# Tuning a nanobody against an acyl-CoA thioester hydrolase

The target is an acyl-CoA thioester hydrolase from Pseudomonadota, possibly one domain of the enzyme. Its site spans a helix bearing Asp37, Gln41 and Trp44, a stretch around Leu54, and a strand containing Met64. Every structure and outcome here comes from computation, not experiment.

Target: MPQAPNWDRPAPFTMDFSVNSSHIDGIGHVNNAVYVDWCQQAGWSHSLALDLNLEDYRRLDAAMVIRRADYDYILSAYVGQECVMGTWLTASDGKLIMERQFQLQRKIDGKTLLRATWQLVSVRMSNGKPRRMPPEFIHRYGQAVVSTPQQF

Starting nanobody: QVQLQESGGGLVQAGGSLRLSCATSTHNLDLYIFAWFRQAPGKEREFVAVLFSNGIVKDYANSVKNRFTISRDNAKNTVYLQMNSLKPEDTAVYYCAAILAGKARFFFLNFDNWGQGTQVTVSS

Co-folded model of the target and the binder:
């Protein structure tokens, strides 16, 4: 029986992914670059769910872009497996920097396949230089921040 | 690098429909994020639609939402833009663009492969 996801944090934004033959490298496992792509798709889908899309970025002349990313590849996945990506905005300074975390789980056994962390920086779309988050970013992304844990 | 070739443009009356095709040289569309852009004379190139590498996640400019649909056919290695309820304001050269999904580290949609464009003209 499939196991319920055991997320590192409450209230993730989730997105499902199926492993197919196009994802497989020459040794029969999912190529690590596929996991990176899945993180990007989940992150973008979360922004869309928060009512921030590419047209909004262009209108505001602002985007949150990856400055640093860390990927921890824990277990391999194989053709036919179903996975769920969970993602959280874990911090925002309301000015320049946000952090985002990811956890990919296999549905059949609930095992974590990947963990990742992004440090995101607010930039001006027109020239790529750092710029203060517009108020709309502060509001929309800030509502979604799942702060670090109350470790009791 | 992926090669992109647009087709399907032409002259159409307002309210009409066209489907643009972007033939790609890749055998695996899942490797790329694809988009359509357009440029009217004297204007800057503007975003129209984007299709992420899973073939499911999509986004549209507000001016084309509910009228245009981006899609793909993996068997034909082709990306489409279905344009319905066309308006004279949709007159432009339409460009297909692509980026490898993994290359979007700093500027998520910094497309670096472009087609030659196809003209769409909507008469009133």
């Amino acid at each position: 029986m499939p196991q319920a996801p055991n997320w590192d944090r409450p209230a993730p934004f989730t997105m499902d992914f199926s492993v197919n033959s196009s994802h497989i490298d020459g040794i029969g496992h999912v190529n690590n670059a596929v996991y990176v792509d899945w993180c990007q798709q989940a992150g973008w889908s979360h922004s869309l769910a928060l009512d921030l899309n590419l047209e909004d970025y262009r209108r505001l002349d602002a985007a949150m872009v990856i400055r640093r990313a860390d990927y921890d590849y824990i277990l391999s996945a194989y053709v036919g497996q179903e996975c769920v990506m969970g993602t959280w905005l874990t911090a925002s300074d309301g000015k320049l920097i946000m952090e985002r975390q990811f956890q990919l789980q296999r549905k059949i056994d609930g095992k974590t396949l990947l963990r990742a962390t992004w440090q995101l920086v607010s930039v001006r779309m027109s020239n790529g230089k750092p710029r203060r988050m517009p108020p709309e970013f502060i509001h929309r992304y800030g509502q979604a921040v799942v702060s670090t844990p109350q470790q009791f | 690098q992926v090669q992109l070739q647009e087709s399907g443009g032409g002259l159409v009356q307002a309210g009409g429909s066209l489907r643009l095709s972007c033939a790609t040289s890749t055998h695996n569309l899942d490797l790329y994020i694809f988009a359509w852009f357009r440029q009217a004379p004297g204007k800057e190139r503007e975003f129209v639609a984007v299709l992420f590498s899973n073939g499911i996640v999509k986004d549209y400019a507000n001016s084309v939402k509910n009228r245009f649909t981006i899609s793909r056919d993996n068997a034909k290695n082709t990306v489409y833009l279905q344009m319905n309820s066309l308006k004279p304001e949709d007159t432009a050269v339409y460009y297909c663009a692509a980026i490898l999904a993994g290359k979007a580290r700093f500027f998520f949609l910094n497309f670096d492969n472009w087609g030659q464009g196809t003209q769409v003209t909507v008469s009133s």

Numbering is sequential along each chain. Each round mutates the working design, the best binder so far; residues are the binder's unless marked as the target's.

## Round 1: Asn30, Tyr52, Asp53

Q: Are asparagine in place of Asp30, tyrosine in place of Phe52 and aspartate in place of Ser53 a gain or a loss?

A: A large predicted loss, with no reliable pose. In CDR2, Ser53 hydrogen-bonds to target Asp37, which might repel another aspartate, though no mutation is isolated.

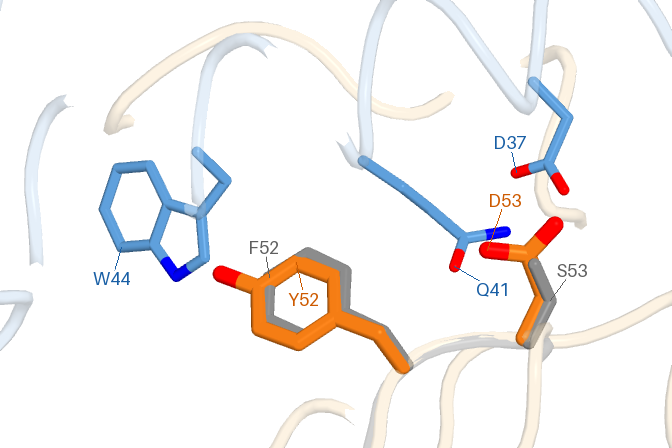
Tyr52 and Asp53 overlaid on the earlier pose near target Asp37, Gln41 and Trp44, with old side chains gray, new ones orange and target residues blue. Dashes in these pictures mark polar contacts in a single prediction; a bond that most other predictions lack is treated as absent in the text.

## Round 2: Tyr102, Leu104, Thr107

Q: Tyrosine in place of Gly102, leucine in place of Ala104 and threonine in place of Phe107 would impair recognition. True?

A: Not true; predicted recognition stays about steady. In CDR3, Tyr102 reaches target Ala33 and Thr107 bonds to target Met64's backbone, but Asp59 and Asn62 each lose a hydrogen bond. The starting design stays.

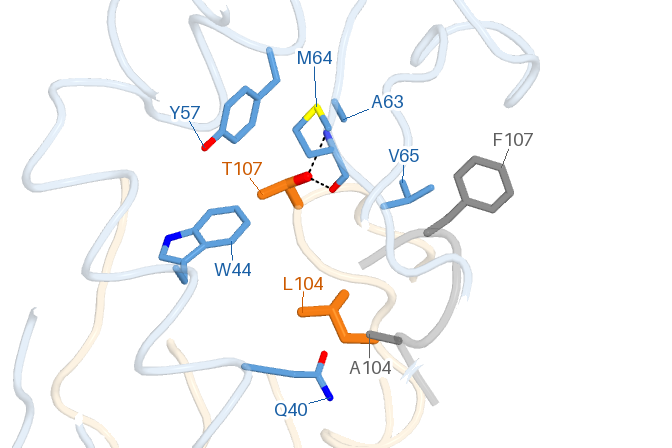
Thr107 and Leu104 near target Gln40, Trp44 and Met64, old binder overlaid.

## Round 3: Met59, Asn102, Lys108

Q: Do methionine in place of Asp59, asparagine in place of Gly102 and lysine in place of Phe108 destabilize the association?

A: Yes, greatly in the prediction, leaving no dependable pose. Only Asp59 had steady contacts, and methionine cannot reproduce its hydrogen bonds to target Asn53 and Leu54, a possible cause.

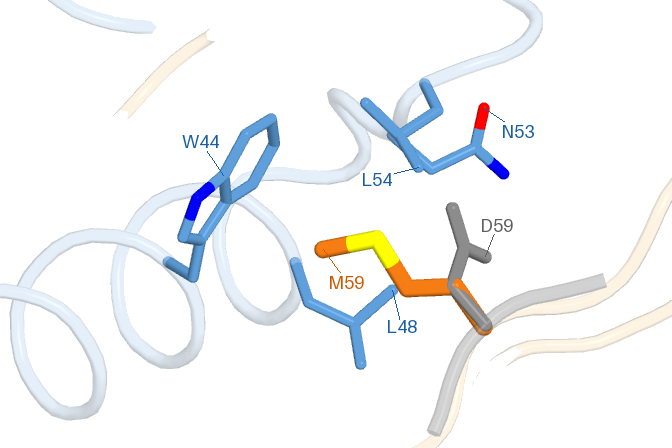
Met59 near target Leu48, Asn53 and Leu54.

## Round 4: Gly59, Leu106, Leu107

Q: Are glycine in place of Asp59 and leucines in place of Phe106 and Phe107 tolerated without loss of affinity?

A: No, predicted affinity falls sharply and the pose is uncertain. Asp59's bonding group disappears again, and the ring against target Ile66 goes too; either could matter.

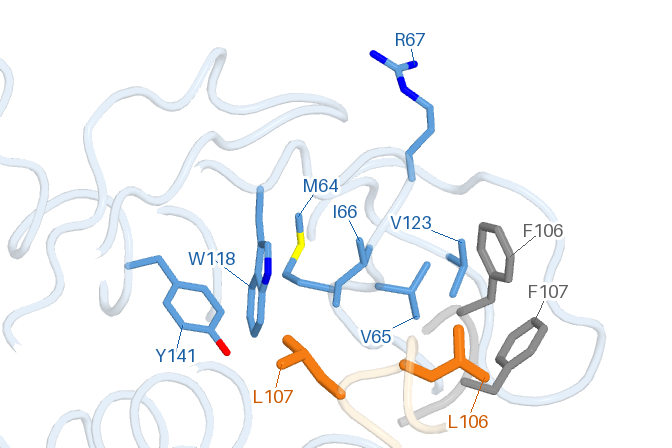
Leu106 and Leu107 near target Met64, Val65 and Ile66.

## Round 5: Lys52

Q: Is lysine in place of Phe52 a gain or a loss?

A: Seemingly a large loss, with no trustworthy pose predicted. Phe52 rests against target Gln41 and Trp44, where burying a charge is probably costly.

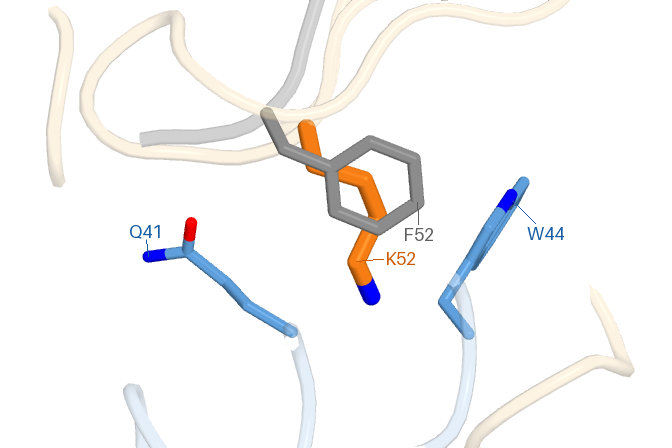
Lys52 beside target Gln41 and Trp44.

## Round 6: Thr53, Arg58, Trp106

Q: Threonine in place of Ser53, arginine in place of Lys58 and tryptophan in place of Phe106 would impair recognition. True?

A: Not true; modelled recognition barely changes. Thr53 keeps serine's hydrogen bonds, and Trp106 spreads beyond target Ile66 to Gln40, Trp44 and Trp118, while Asp59 loses a bond. The extra packing brings no net benefit, so nothing is adopted.

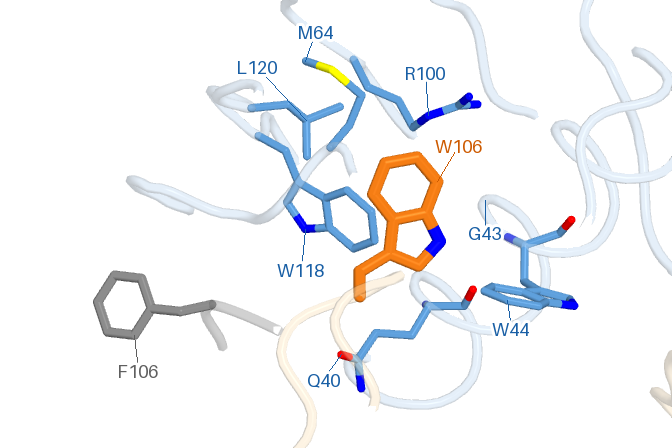
Trp106 among target Gln40, Trp44 and Trp118, old binder overlaid.

## Round 7: Ser54

Q: Does serine in place of Asn54 make the association less stable?

A: No, computed stability is about the same. Serine keeps a side-chain hydrogen bond to target Gln41, suggesting that asparagine's additional packing and backbone bond are dispensable. The starting design remains.

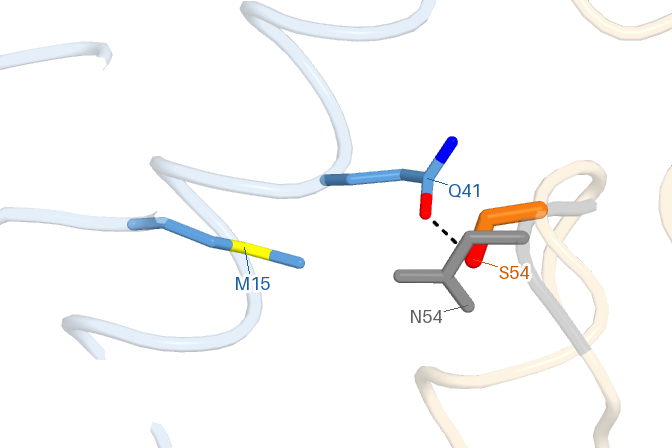
Ser54 near target Met15 and Gln41.

## Round 8: Thr54, Leu57, Val104

Q: Are threonine in place of Asn54, leucine in place of Val57 and valine in place of Ala104 tolerated?

A: Yes, and predicted affinity improves. Where Val57 met target Met15, the longer leucine lies along target Gln41, Trp44, Ser45 and Leu48. Thr54 still bonds to target Gln41 and adds target Phe17; Val104 only grazes the surface. The trio enters the working design.

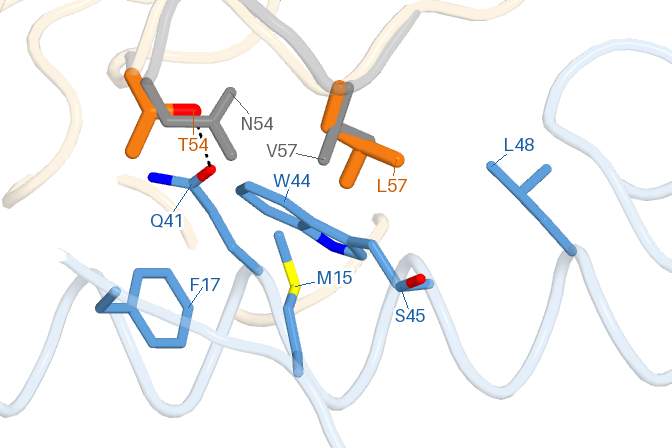
Leu57 and Thr54 near target Phe17, Gln41, Trp44 and Leu48.

## Round 9: Arg53, Asn54, Ile107

Q: Are arginine in place of Ser53, asparagine in place of Thr54 and isoleucine in place of Phe107 a gain or a loss?

A: A heavy predicted loss, without a settled pose. Asn54 served in the starting design, so suspicion falls on the long, charged Arg53 or on losing Phe107's ring against target Trp44 and Tyr57.

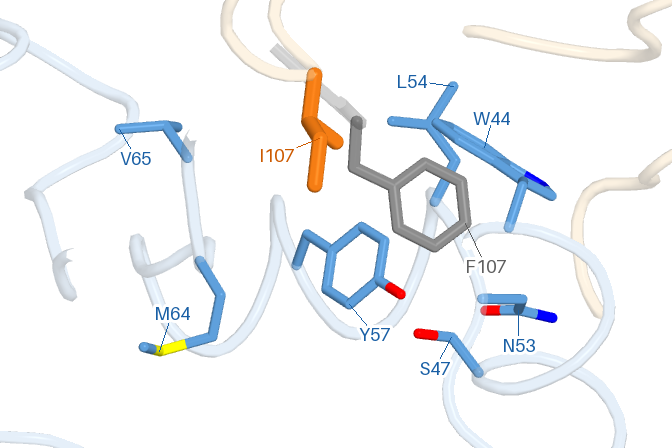
Ile107 near target Trp44, Ser47 and Tyr57.

## Round 10: Ser54, Lys101, Leu107

Q: Serine in place of Thr54, lysine in place of Ala101 and leucine in place of Phe107 would impair recognition. True?

A: Not true; predicted recognition improves. Lys101 forms a salt bridge with target Asp37, which alanine only brushed. Leu107 retains packing on target Trp44 and Tyr57 and pairs backbones with target Met64. These gains may outweigh Ser54's lost contacts. All three carry forward.

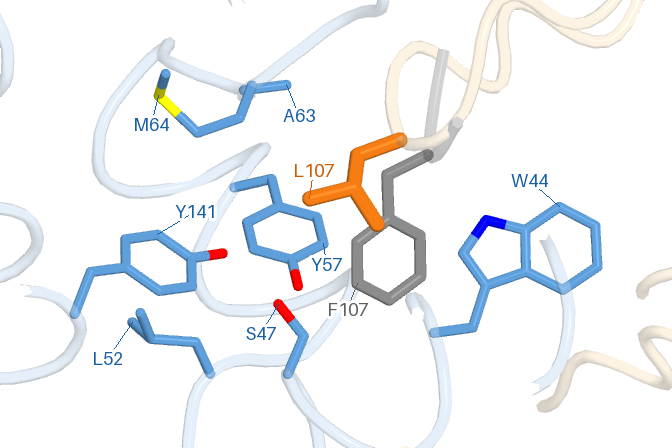
Leu107 among target Trp44, Tyr57 and Met64.

## Round 11: Gln107

Q: Does glutamine in place of Leu107 make the association less stable?

A: No, the modelled association becomes more stable. Glutamine preserves the backbone pairing and adds hydrogen bonds to target Ser47, Tyr57, Tyr141 and Met64's backbone. Its amide apparently satisfies polar groups that leucine cannot. The working design takes it.

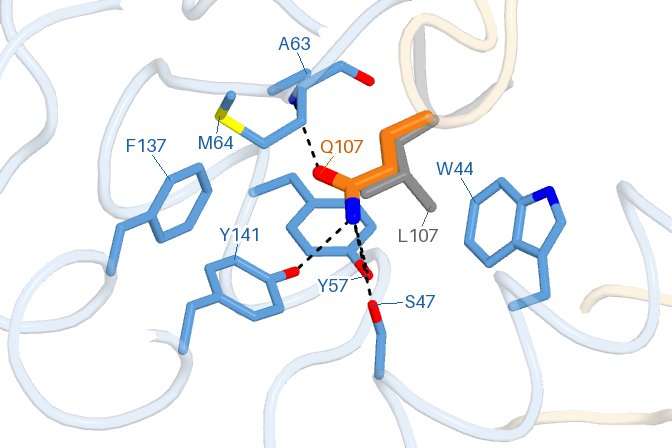
Gln107 among target Ser47, Tyr57, Met64 and Tyr141.

## Round 12: Leu111

Q: Is leucine in place of Phe111 tolerated without loss of affinity?

A: No, expected affinity drops steeply and no convincing pose emerges. Phe111 scarcely meets target Leu54, so contacts do not explain this. Perhaps the ring supports CDR3's shape.

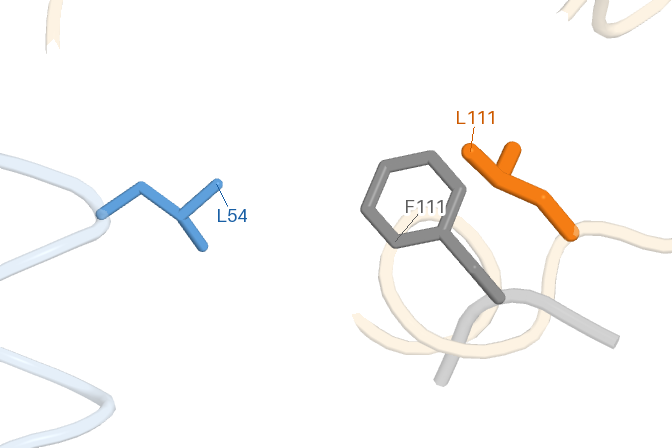
Leu111 near target Leu54.

## Round 13: Ser101, Pro105, Phe107

Q: Are serine in place of Lys101, proline in place of Arg105 and phenylalanine in place of Gln107 a gain or a loss?

A: A predicted loss. The pose shifts, the salt bridge to target Asp37 becomes a hydrogen bond, and Pro105 leaves target Val65. Phe107 packs but makes none of glutamine's hydrogen bonds, plausibly part of the cost.

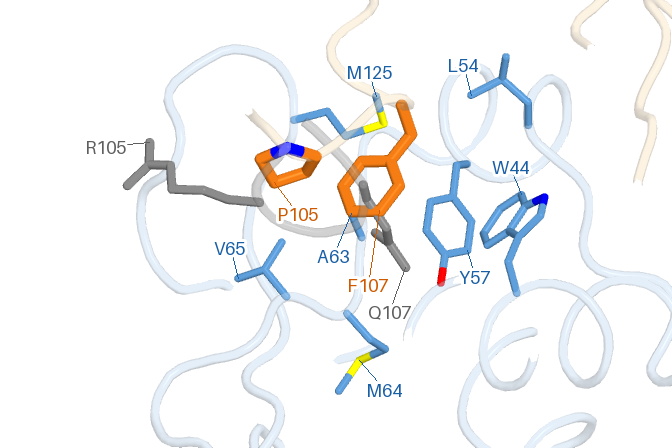
Phe107 and Pro105 near target Tyr57, Val65 and Met125, old binder overlaid.

## Round 14: Thr53, Gly57, His109

Q: Threonine in place of Ser53, glycine in place of Leu57 and histidine in place of Leu109 would impair recognition. True?

A: True; predicted recognition suffers badly, and placement is unreliable. Thr53 was tolerated earlier, so the likelier cause is removing leucines that cover target Trp44 and Leu54.

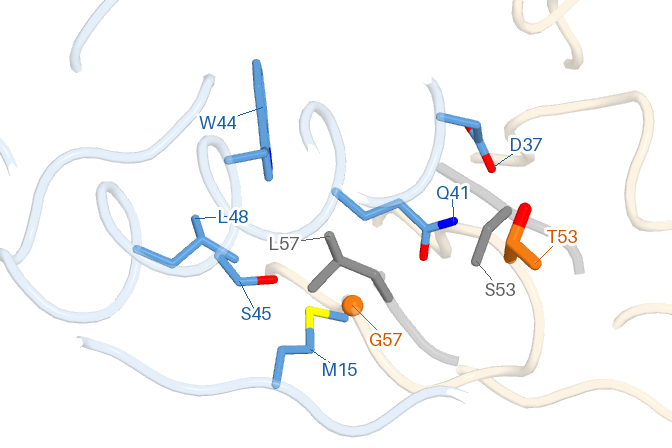
Gly57 and Thr53 near target Asp37, Gln41 and Trp44.

## Round 15: Val52, Tyr53

Q: Do valine in place of Phe52 and tyrosine in place of Ser53 destabilize the association?

A: No, computed stability rises. Val52 still touches target Trp44 and adds a backbone bond to target Gln41. Tyr53 trades serine's bond for packing on target Gln40. Ser54 now bonds to target Asp37, while Lys101's salt bridge disappears. The smaller valine may let CDR2 settle differently. Both join the working design.

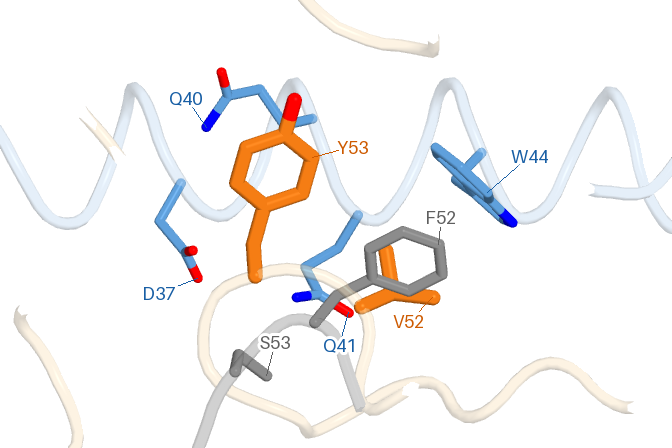
Tyr53 and Val52 near target Gln40, Gln41 and Trp44, old binder overlaid.

## Round 16: His57

Q: Is histidine in place of Leu57 tolerated without loss of affinity?

A: No, much predicted affinity is lost. Histidine bonds to target Ser45 but gives up target Leu48, while Val52 and Ser54 lose hydrogen bonds. The polar ring probably disturbs CDR2's fit.

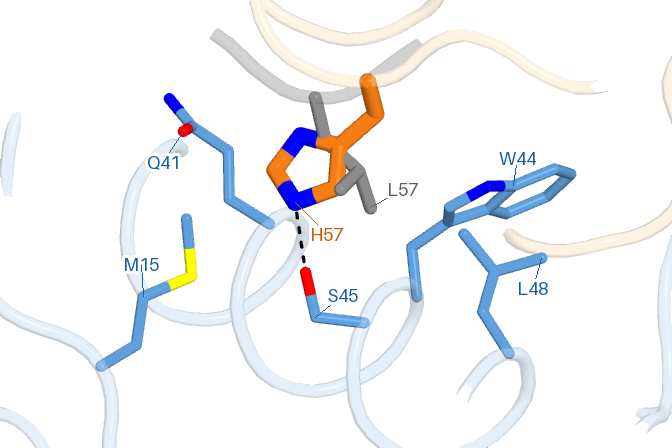
His57 among target Gln41, Trp44, Ser45 and Leu48.

## Round 17: Gln59, His108, Phe109

Q: Are glutamine in place of Asp59, histidine in place of Phe108 and phenylalanine in place of Leu109 a gain or a loss?

A: A large predicted loss. His108 and Phe109 touch more of the target, but Gln59 lacks aspartate's bonds to target Trp44 and Asn53, and Ser54 releases target Asp37. Those bonds may matter more than added packing.

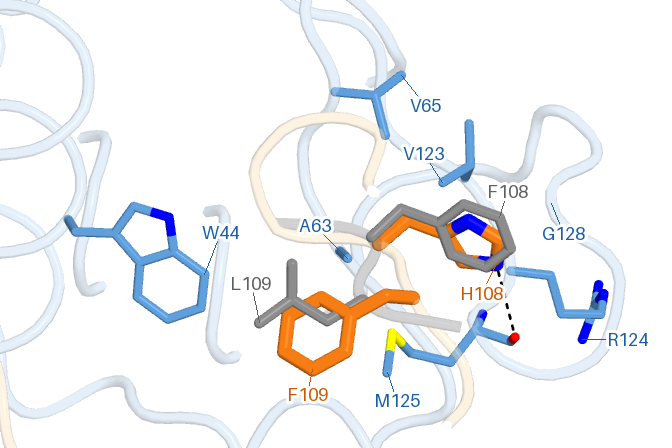
His108 and Phe109 near target Trp44, Val123 and Met125.

## What this target wants

The best design is round 15's, predicted to bind far better than the start, with a confidently modelled interface.

Final nanobody: QVQLQESGGGLVQAGGSLRLSCATSTHNLDLYIFAWFRQAPGKEREFVAVLVYSGILKDYANSVKNRFTISRDNAKNTVYLQMNSLKPEDTAVYYCAAILKGKVRFQFLNFDNWGQGTQVTVSS

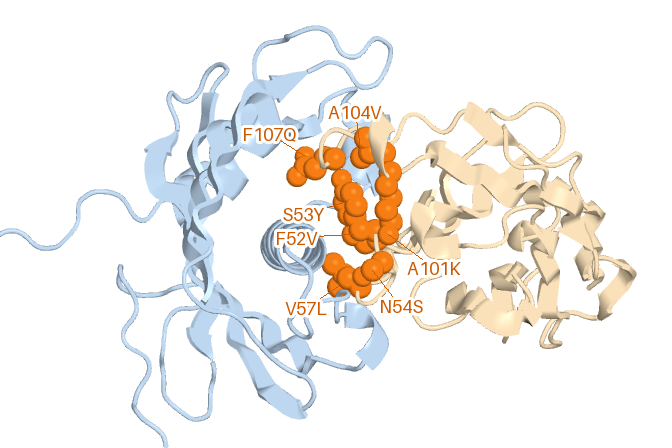
The final complex, target pale blue and binder pale orange, with side chains differing from the start as orange spheres.

The predictions favor nonpolar cover for target Trp44, supplied by Val52, Leu57, Phe106 and Leu109, with Tyr53 against target Gln40. Around it they favor well-placed polar groups: a small hydroxyl at 54 for target Asp37 and Gln41, aspartate at 59 for target Asn53 and Leu54, and glutamine at 107 for target Ser47, Tyr57 and Tyr141. Gln107, Phe52's successor aside, offers the clearest lesson, since it wins as a single mutation.

They disfavor lysine at 52, histidine at 57 and leucine at 111, each tested alone. Replacing Asp59 or putting a charge at 53 also looks risky, though only tested in combination. Extra contacts that cost existing hydrogen bonds are often a poor predicted trade.